# A nanobody against a FeoA family protein, side chain by side chain

Our starting design is a nanobody that sits across the strands and adjoining loops of a FeoA family protein from Intrasporangium calvum.

The target: MNLIGLTRRSQPDTQPPAGSDHPSAPTPGSDRSPTLARHPLGSTVVLATPRLGTAAIRRLGELGLRSGTEVVILHRTAGRGRVIATGTTRIALDRATLDAWPAEVAR

The starting nanobody: DVQLVESGGGLVQPGGSLRLSCAASESFFSKRILAWYRQGPGEQRELVAVIFPGGDPFYADSVKGRFTISRDNAKNMVYLLMSNLRPEDTAVYYCNRNYGSPWGQGTQVTVSS

A model of the two together, with the target as the first chain:
């Protein structure tokens, strides 16, 4: 089971009861959207819920990255990562996190 | 159905300056991320600069230090001041709310000696 590189550890055994916050739980209308890894650089997209554990989703939300947030995909980092931005916040995401994060083109 | 209209392009010599304008008619303009993109001959469209709702900018490395993006929320305008222009800045420039929105006509910038 892949975990986001921004999670606090590679073993997600600190999560609440597994049945209510599985990382693969579907998000409304966005699960089939291209991931953050697949949109062109320079795209403005609306984040869906990433396919990650609840603790990781919460930590990303505390950084300003939650479902419904508009972000811009700015540029690549080494190791095929990308920097995304929400106003003043710039956050580098590794490829595993990008691949786990559906997003729709912003309207 | 174009909601954003680009203007201000033209022919300039290398080292010259231009200011591009992007007029929007939508009342939620002040809460949106807006950006300038450009597409050179035979090239993919690329991000040039971004202006966030709070006024913070981002610039592609190729234009950093030469271009300035700004916004006037009272007039629903976004501007791109281009200085020290180079031949490689030749492109059609587009203003858009996001990459996936319908593109306008753009405004042609040609930098030629």
């Amino acid at each position: 089971m892949n975990l986001i590189g921004l999670t606090r550890r590679s073993q997600p055994d600190t999560q609440p009861p597994a049945g209510s916050d599985h990382p693969s739980a579907p998000t409304p209308g966005s699960d089939r959207s291209p991931t953050l890894a697949r949109h062109p650089l320079g795209s403005t997209v609306v984040l869906a819920t990433p396919r990650l554990g609840t603790a990781a989703i919460r930590r990303l939300g505390e950084l300003g990255l939650r479902s419904g947030t508009e972000v811009v995909i700015l540029h690549r980092t080494a190791g095929r990562g990308r920097v995304i931005a929400t106003g003043t916040t710039r956050i580098a995401l590794d490829r595993a996190t990008l691949d786990a994060w559906p997003a729709e083109v912003a309207r | 159905d174009v909601q954003l209209v680009e203007s201000g392009g033209g022919l300039v010599q290398p080292g010259g300056s231009l200011r591009l304008s992007c007029a929007a008619s939508e009342s939620f303009f002040s809460k949106r991320i807006l950006a300038w993109y450009r597409q050179g001959p035979g090239e993919q469209r690329e991000l040039v600069a971004v202006i966030f709702p709070g006024g913070d900018p981002f610039y592609a490395d190729s234009v950093k230090g030469r271009f300035t993006i700004s916004r006037d929320n009272a007039k629903n305008m976004v501007y791109l001041l281009m200085s020290n222009l180079r031949p490689e800045d030749t492109a059609v420039y587009y203003c858009n709310r996001n990459y996936g929105s319908p593109w306008g006509q753009g405004t042609q910038v040609t930098v030629s000696s």

Residues are numbered sequentially along each chain, without an antibody scheme. The binder's I33, V50 and F52 gather around target V72, while binder F58 lies against target L74 and H75. R32 in CDR1 forms a salt bridge with target E70, framework residues Y37 and L47 meet target G42, and CDR3 runs past target P40, S43 and T44.

Nothing here is measured: the structures and effects on binding are a prediction model's guesses, presumably sensible ones. Each mutant is made from, and compared with, the best design so far, which we call the template.

## CDR1, CDR2 and the surface around target V72

We begin with V50A/P57Y. Binder V50 touches target V72, and the backbone of P57 hydrogen-bonds to target R90. The mutant ranks worse, and it cannot be placed reliably on the target. Alanine may leave a gap beside V72, but the bulky tyrosine could equally be responsible.

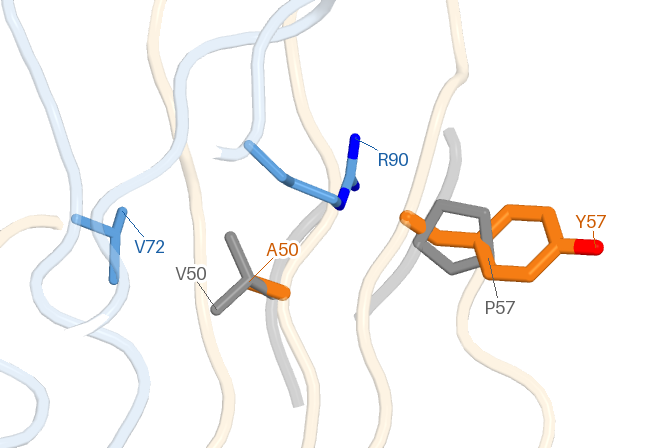
V50A/P57Y near target V72 and R90, with old side chains in gray, new ones in orange and target residues in blue. Here and below, any dashes link polar atoms that lie close in one sampled model; some don't hold up in repeat predictions, and the text doesn't count them.

V50D/S101R changes the same valine along with a CDR3 serine that has no consistent target contact. Predicted affinity falls sharply, and the binding mode becomes uncertain. Burying a carboxylate against target V72 would be costly, though we cannot separate that from the effect of the arginine.

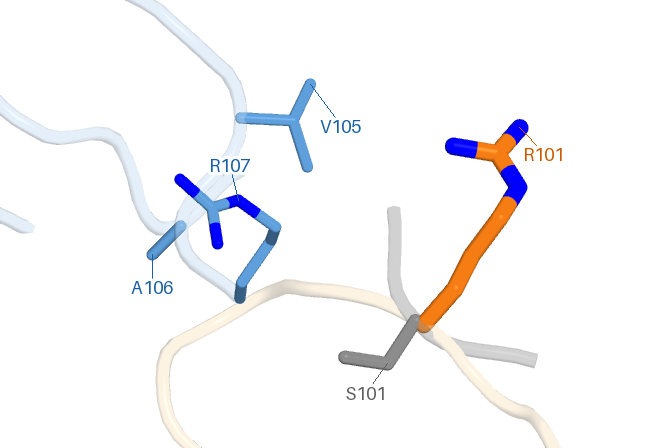
S101R laid onto the template's pose, near target V105, A106 and R107.

In I33F/F58P, the isoleucine being replaced lies against target E70 and V72, and the phenylalanine against L74 and H75. This pair comes out behind in the prediction, with no dependable placement. Either crowding at position 33 or the loss of the aromatic ring at 58 might explain it.

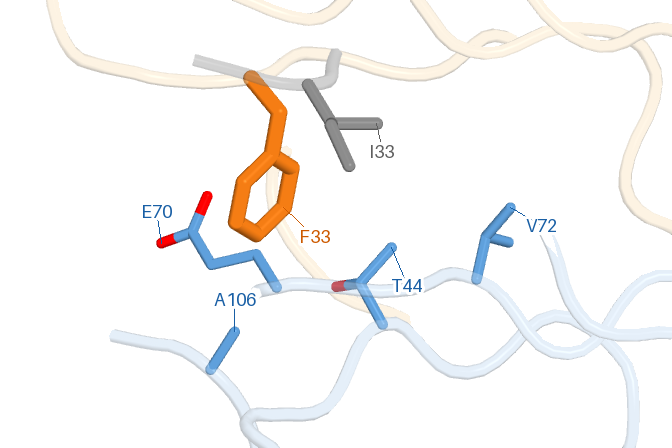
I33F beside target T44, E70, V72 and A106.

Now take F58L alone, which swaps the ring on target L74 and H75 for an aliphatic side chain. Predicted binding is far weaker. The complex is too uncertain to read contacts from, but hydrophobicity alone seems insufficient, and the site may need a broad, flat ring.

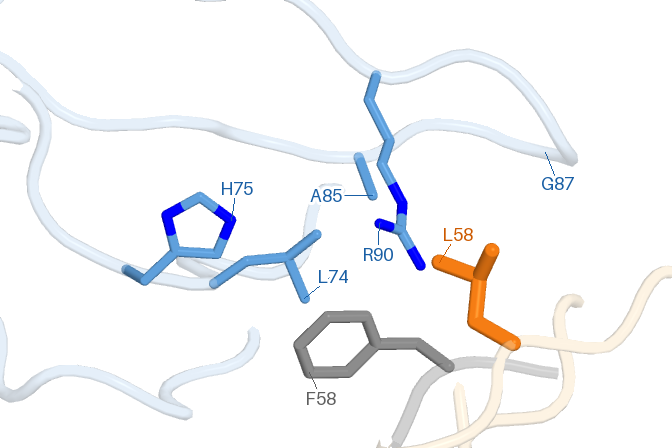
F58L with target L74, H75, A85, G87 and R90.

I33F by itself enlarges the side chain that meets target E70 and V72. It ranks worse, again without a settled position on the target. The space that holds isoleucine is probably a poor fit for a phenyl ring.

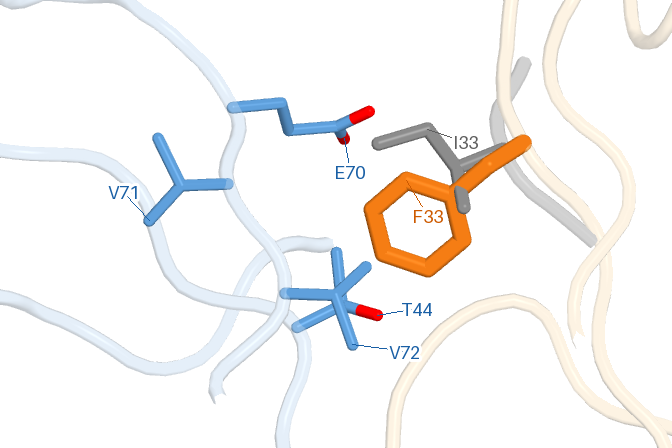
I33F laid onto the template's pose, beside target T44, E70, V71 and V72.

## CDR3 and the strand around target T44

The template is still the starting design, where binder R97 only grazes target T44 and R107. With R97S, predicted affinity drops steeply, and no trustworthy complex emerges. Such light contacts do not explain so large a loss; perhaps the arginine helps shape CDR3.

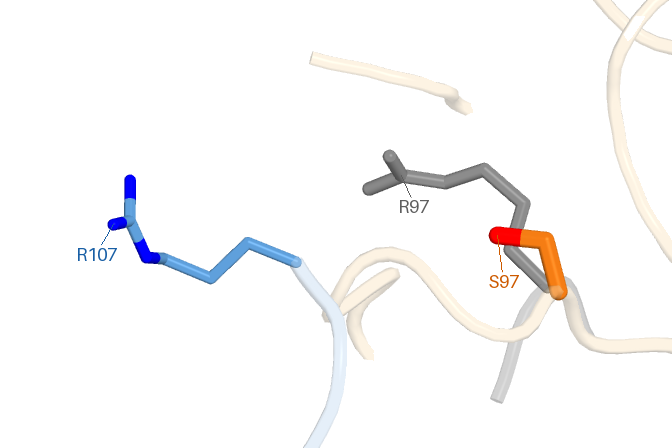
R97S laid onto the template's pose, near target R107.

G100S adds a small polar side chain where the binder's glycine just brushes target V105. This mutant is predicted to bind more tightly and becomes the template. The serine rests against V105, and the backbone of binder R97 gains a hydrogen bond to target T44. Replacing a flexible glycine may both fill space and steady the loop.

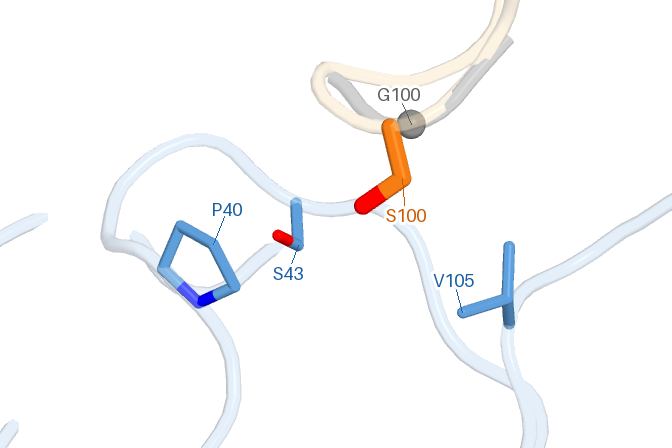
G100S near target P40, S43 and V105, with the old binder laid onto the new pose.

Next comes D56N/N98S. In this template, binder D56 touches target G87, while N98 lies against target T44 and hydrogen-bonds to the backbones of T44 and A106. The pair comes out ahead in the prediction, and we carry both substitutions forward. N56 now hydrogen-bonds to the G87 backbone, plausibly because an amide can donate a hydrogen where a carboxylate cannot. S98 keeps the T44 interactions and lets go of A106. This comparison cannot tell us which substitution helps.

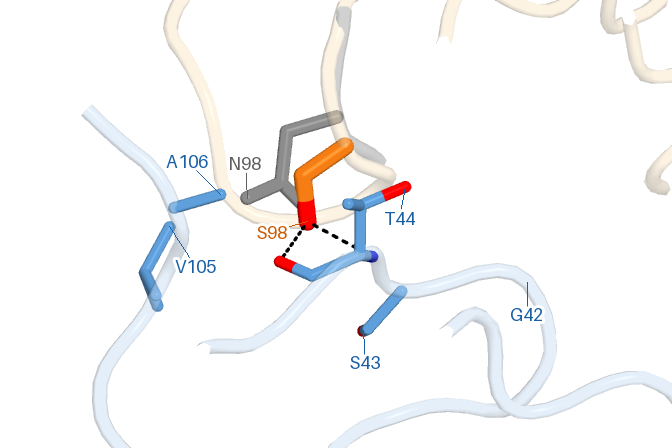
N98S among target G42, S43, T44, V105 and A106.

S100L puts a larger, nonpolar side chain in place of the serine touching target V105. Predicted binding is weaker, so the serine stays. Leucine reaches target P40 as well as V105, but binder R97 loses contact with target R107. Extra hydrophobic contact is apparently not enough at this site, which may prefer a polar group.

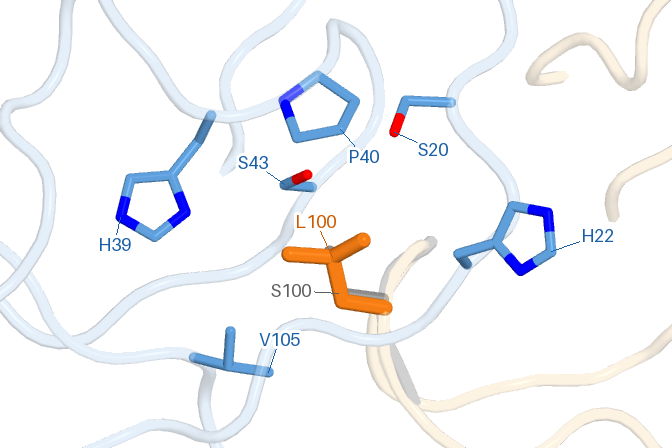
S100L with target H39, P40, S43 and V105, the old binder laid onto the new pose.

S100E replaces that same serine beside target V105 with a long, acidic side chain. Predicted affinity rises markedly, and this is our new template. The glutamate hydrogen-bonds to target H39 and S43, nestling against them and against P40 and V105. Next door, binder Y99 gains a backbone-to-backbone hydrogen bond with target G42, although binder P57 loses its bond to target R90, and R97 its close packing with target R107. Glutamate probably succeeds by combining reach, which leucine also offers, with a tip that accepts hydrogen bonds.

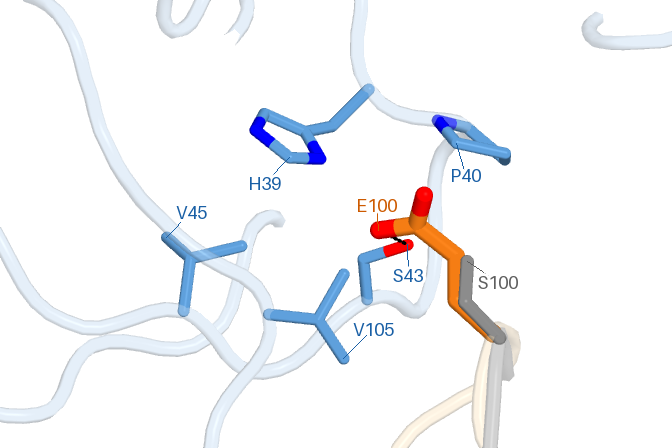
S100E with target H39, P40, S43, V45 and V105, the old binder laid onto the new pose.

## Across the interface: target T44, E70 and V72

F52S/S98T alters two loops. Binder F52 spreads over target V72, A85, T86 and G87, and S98 hydrogen-bonds to the backbone of target T44. The mutant ranks far worse and has no reliable bound arrangement. Removing the ring presumably uncovers a broad patch, while threonine's extra methyl group may crowd the strand. Either could be the cause.

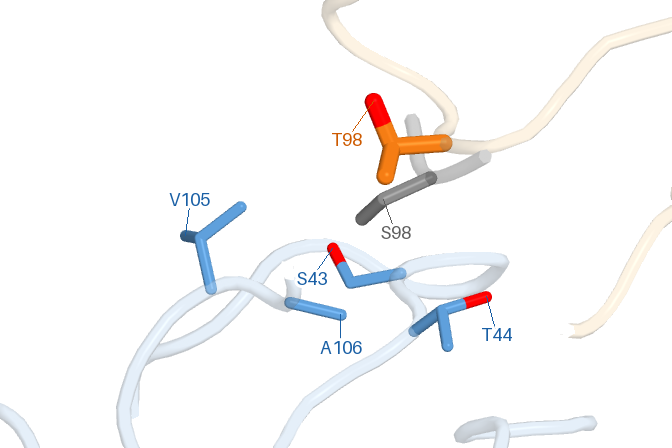
S98T beside target S43, T44, V105 and A106.

R97D reverses the charge of an arginine that by now is well connected. It forms a salt bridge with target E70, hydrogen-bonds to the backbone of target R107, and holds target T44 through its own backbone. The mutant is predicted to bind much more weakly, and its placement is unclear. Repulsion from E70 is plausible, but neutral serine also fares badly in the starting design, so losing the arginine itself probably matters.

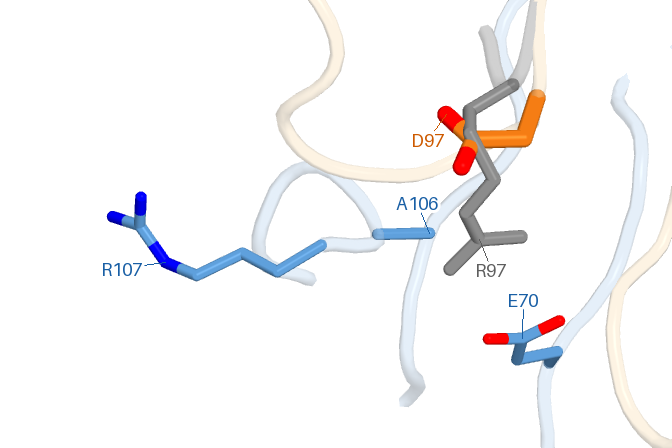
R97D laid onto the template's pose, near target E70, A106 and R107.

With S98V, a branched hydrocarbon replaces the serine bonded to the backbone of target T44. It comes out far behind in the prediction, leaving no complex we can interpret. Valine has no hydroxyl to make that bond, and it may also be too wide so close to the strand.

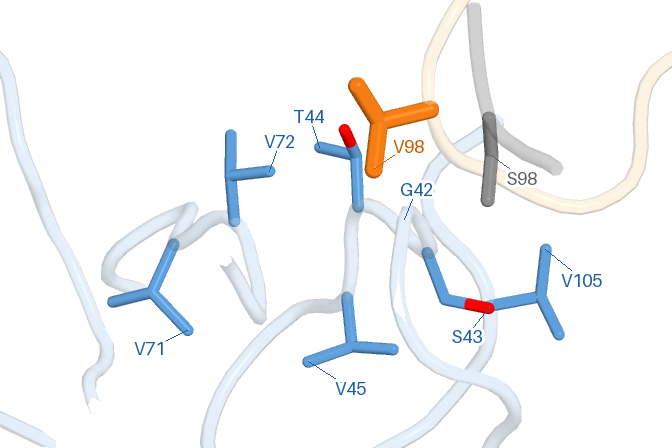
S98V laid onto the template's pose, with target G42 to V45, V71, V72 and V105.

I33L merely moves a branch in the side chain that touches target T44, E70 and V72. Predicted affinity falls a long way. Leucine retains only the T44 contact, and binder Y99 slips off target S43. Together with I33F, this suggests that isoleucine's particular shape matters beyond its hydrophobicity.

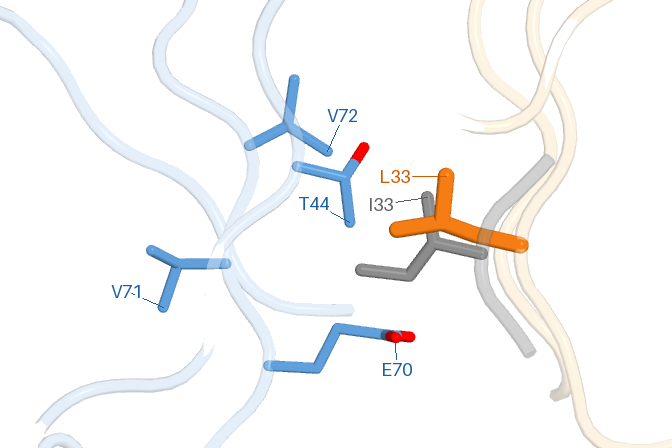
I33L beside target T44, E70, V71 and V72.

S98N restores the original residue in place of the serine on target T44. The reversion ranks worse. Asparagine keeps the T44 bond and recovers the one to target A106, and binder P57 regains target R90. However, binder R32 loses its salt bridge to target E70, and I33 loses touch with target T44 and E70. The longer side chain may nudge CDR1 out of place. In this template, at least, serine is preferred in its own right.

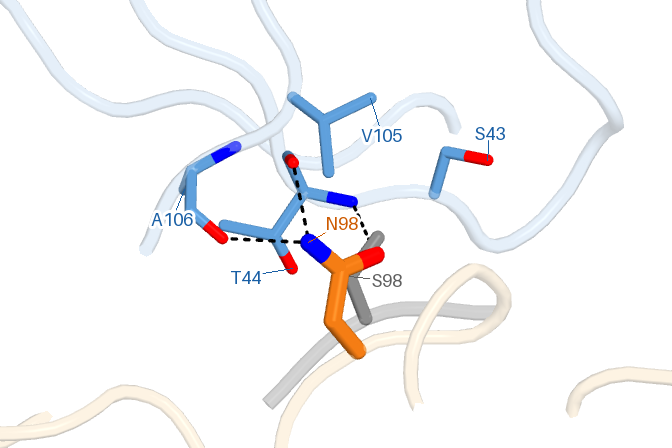
S98N with target S43, T44, V105 and A106.

F52T/Y99L removes two aromatic rings. Binder F52 covers target V72 and A85 to G87, while Y99 lies along target P40, G42 and S43 and pairs with the G42 backbone. Predicted binding is much weaker. T52 reaches only G87, and L99 only P40. Binder F58 picks up target A85, but R97 loses its links to target E70 and R107, and E100 fits less closely against target H39. The smaller side chains probably cover too little surface, though we cannot divide the loss between them.

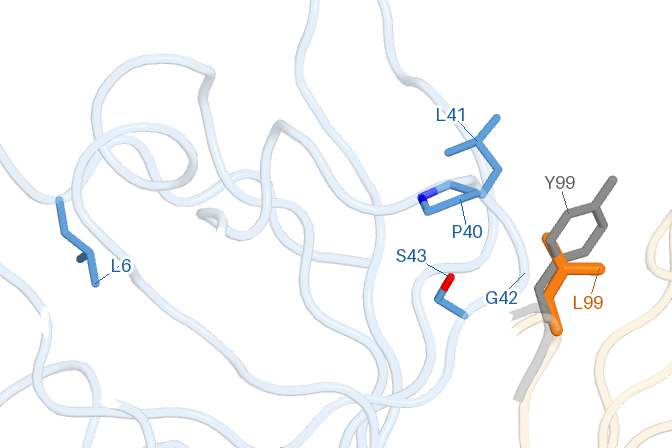
Y99L near target L6, P40, L41, G42 and S43.

R97T/S98W replaces the arginine linked to target T44, E70 and R107, together with the neighbouring serine on T44. The mutant ranks far worse, and how it would sit is unresolved. Threonine cannot form the salt bridge and tryptophan is probably too bulky, both readings consistent with the single substitutions at these positions.

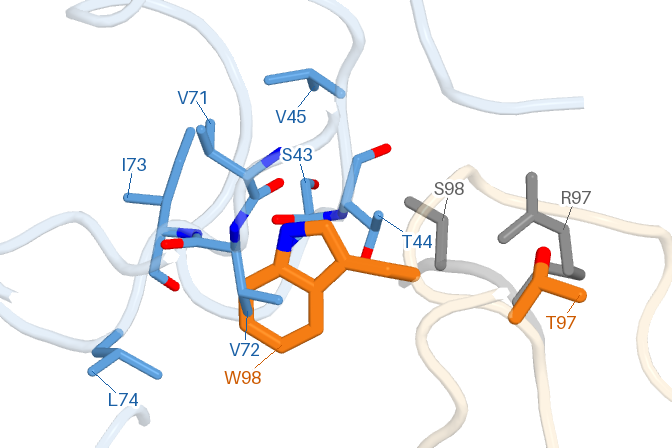
R97T/S98W laid onto the template's pose, with target S43 to V45 and V71 to L74.

## The whole interface

The best design overall is the template that S100E produces. It carries D56N/N98S/G100E relative to the start, ranks far better than that design, and has a confidently predicted interface.

Its sequence: DVQLVESGGGLVQPGGSLRLSCAASESFFSKRILAWYRQGPGEQRELVAVIFPGGNPFYADSVKGRFTISRDNAKNMVYLLMSNLRPEDTAVYYCNRSYESPWGQGTQVTVSS

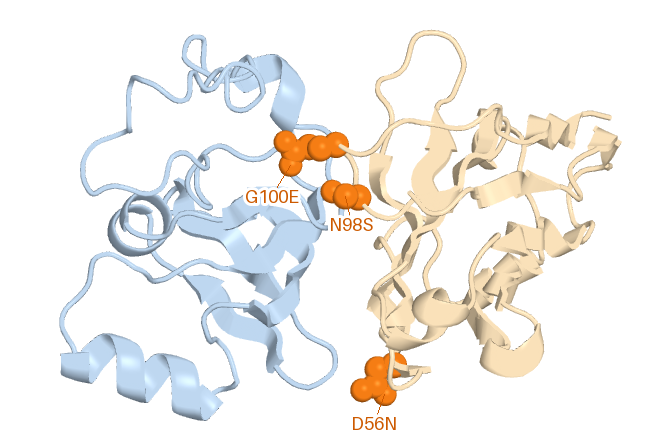
The final complex, with the target in pale blue, the binder in pale orange and the D56N/N98S/G100E side chains as orange spheres.

So what does this target want from a binder? In CDR3, the predictions favor a glutamate at 100 that reaches target H39 and S43, a small hydrogen-bonding serine at 98 against target T44, and an arginine at 97 near target E70 and R107. Around target V72, L74 and H75, they favor closely fitted hydrophobic side chains, most clearly isoleucine at 33 and phenylalanine at 58. Binder V50, F52, N56 and Y99 also look worth keeping, though the evidence for them comes only from paired substitutions.

The predictions argue against serine or aspartate at 97, valine and probably other larger residues at 98, and a purely nonpolar side chain such as leucine at 100. They also caution against treating hydrophobic residues as interchangeable: at both 33 and 58, a seemingly mild change to leucine costs a great deal of predicted affinity.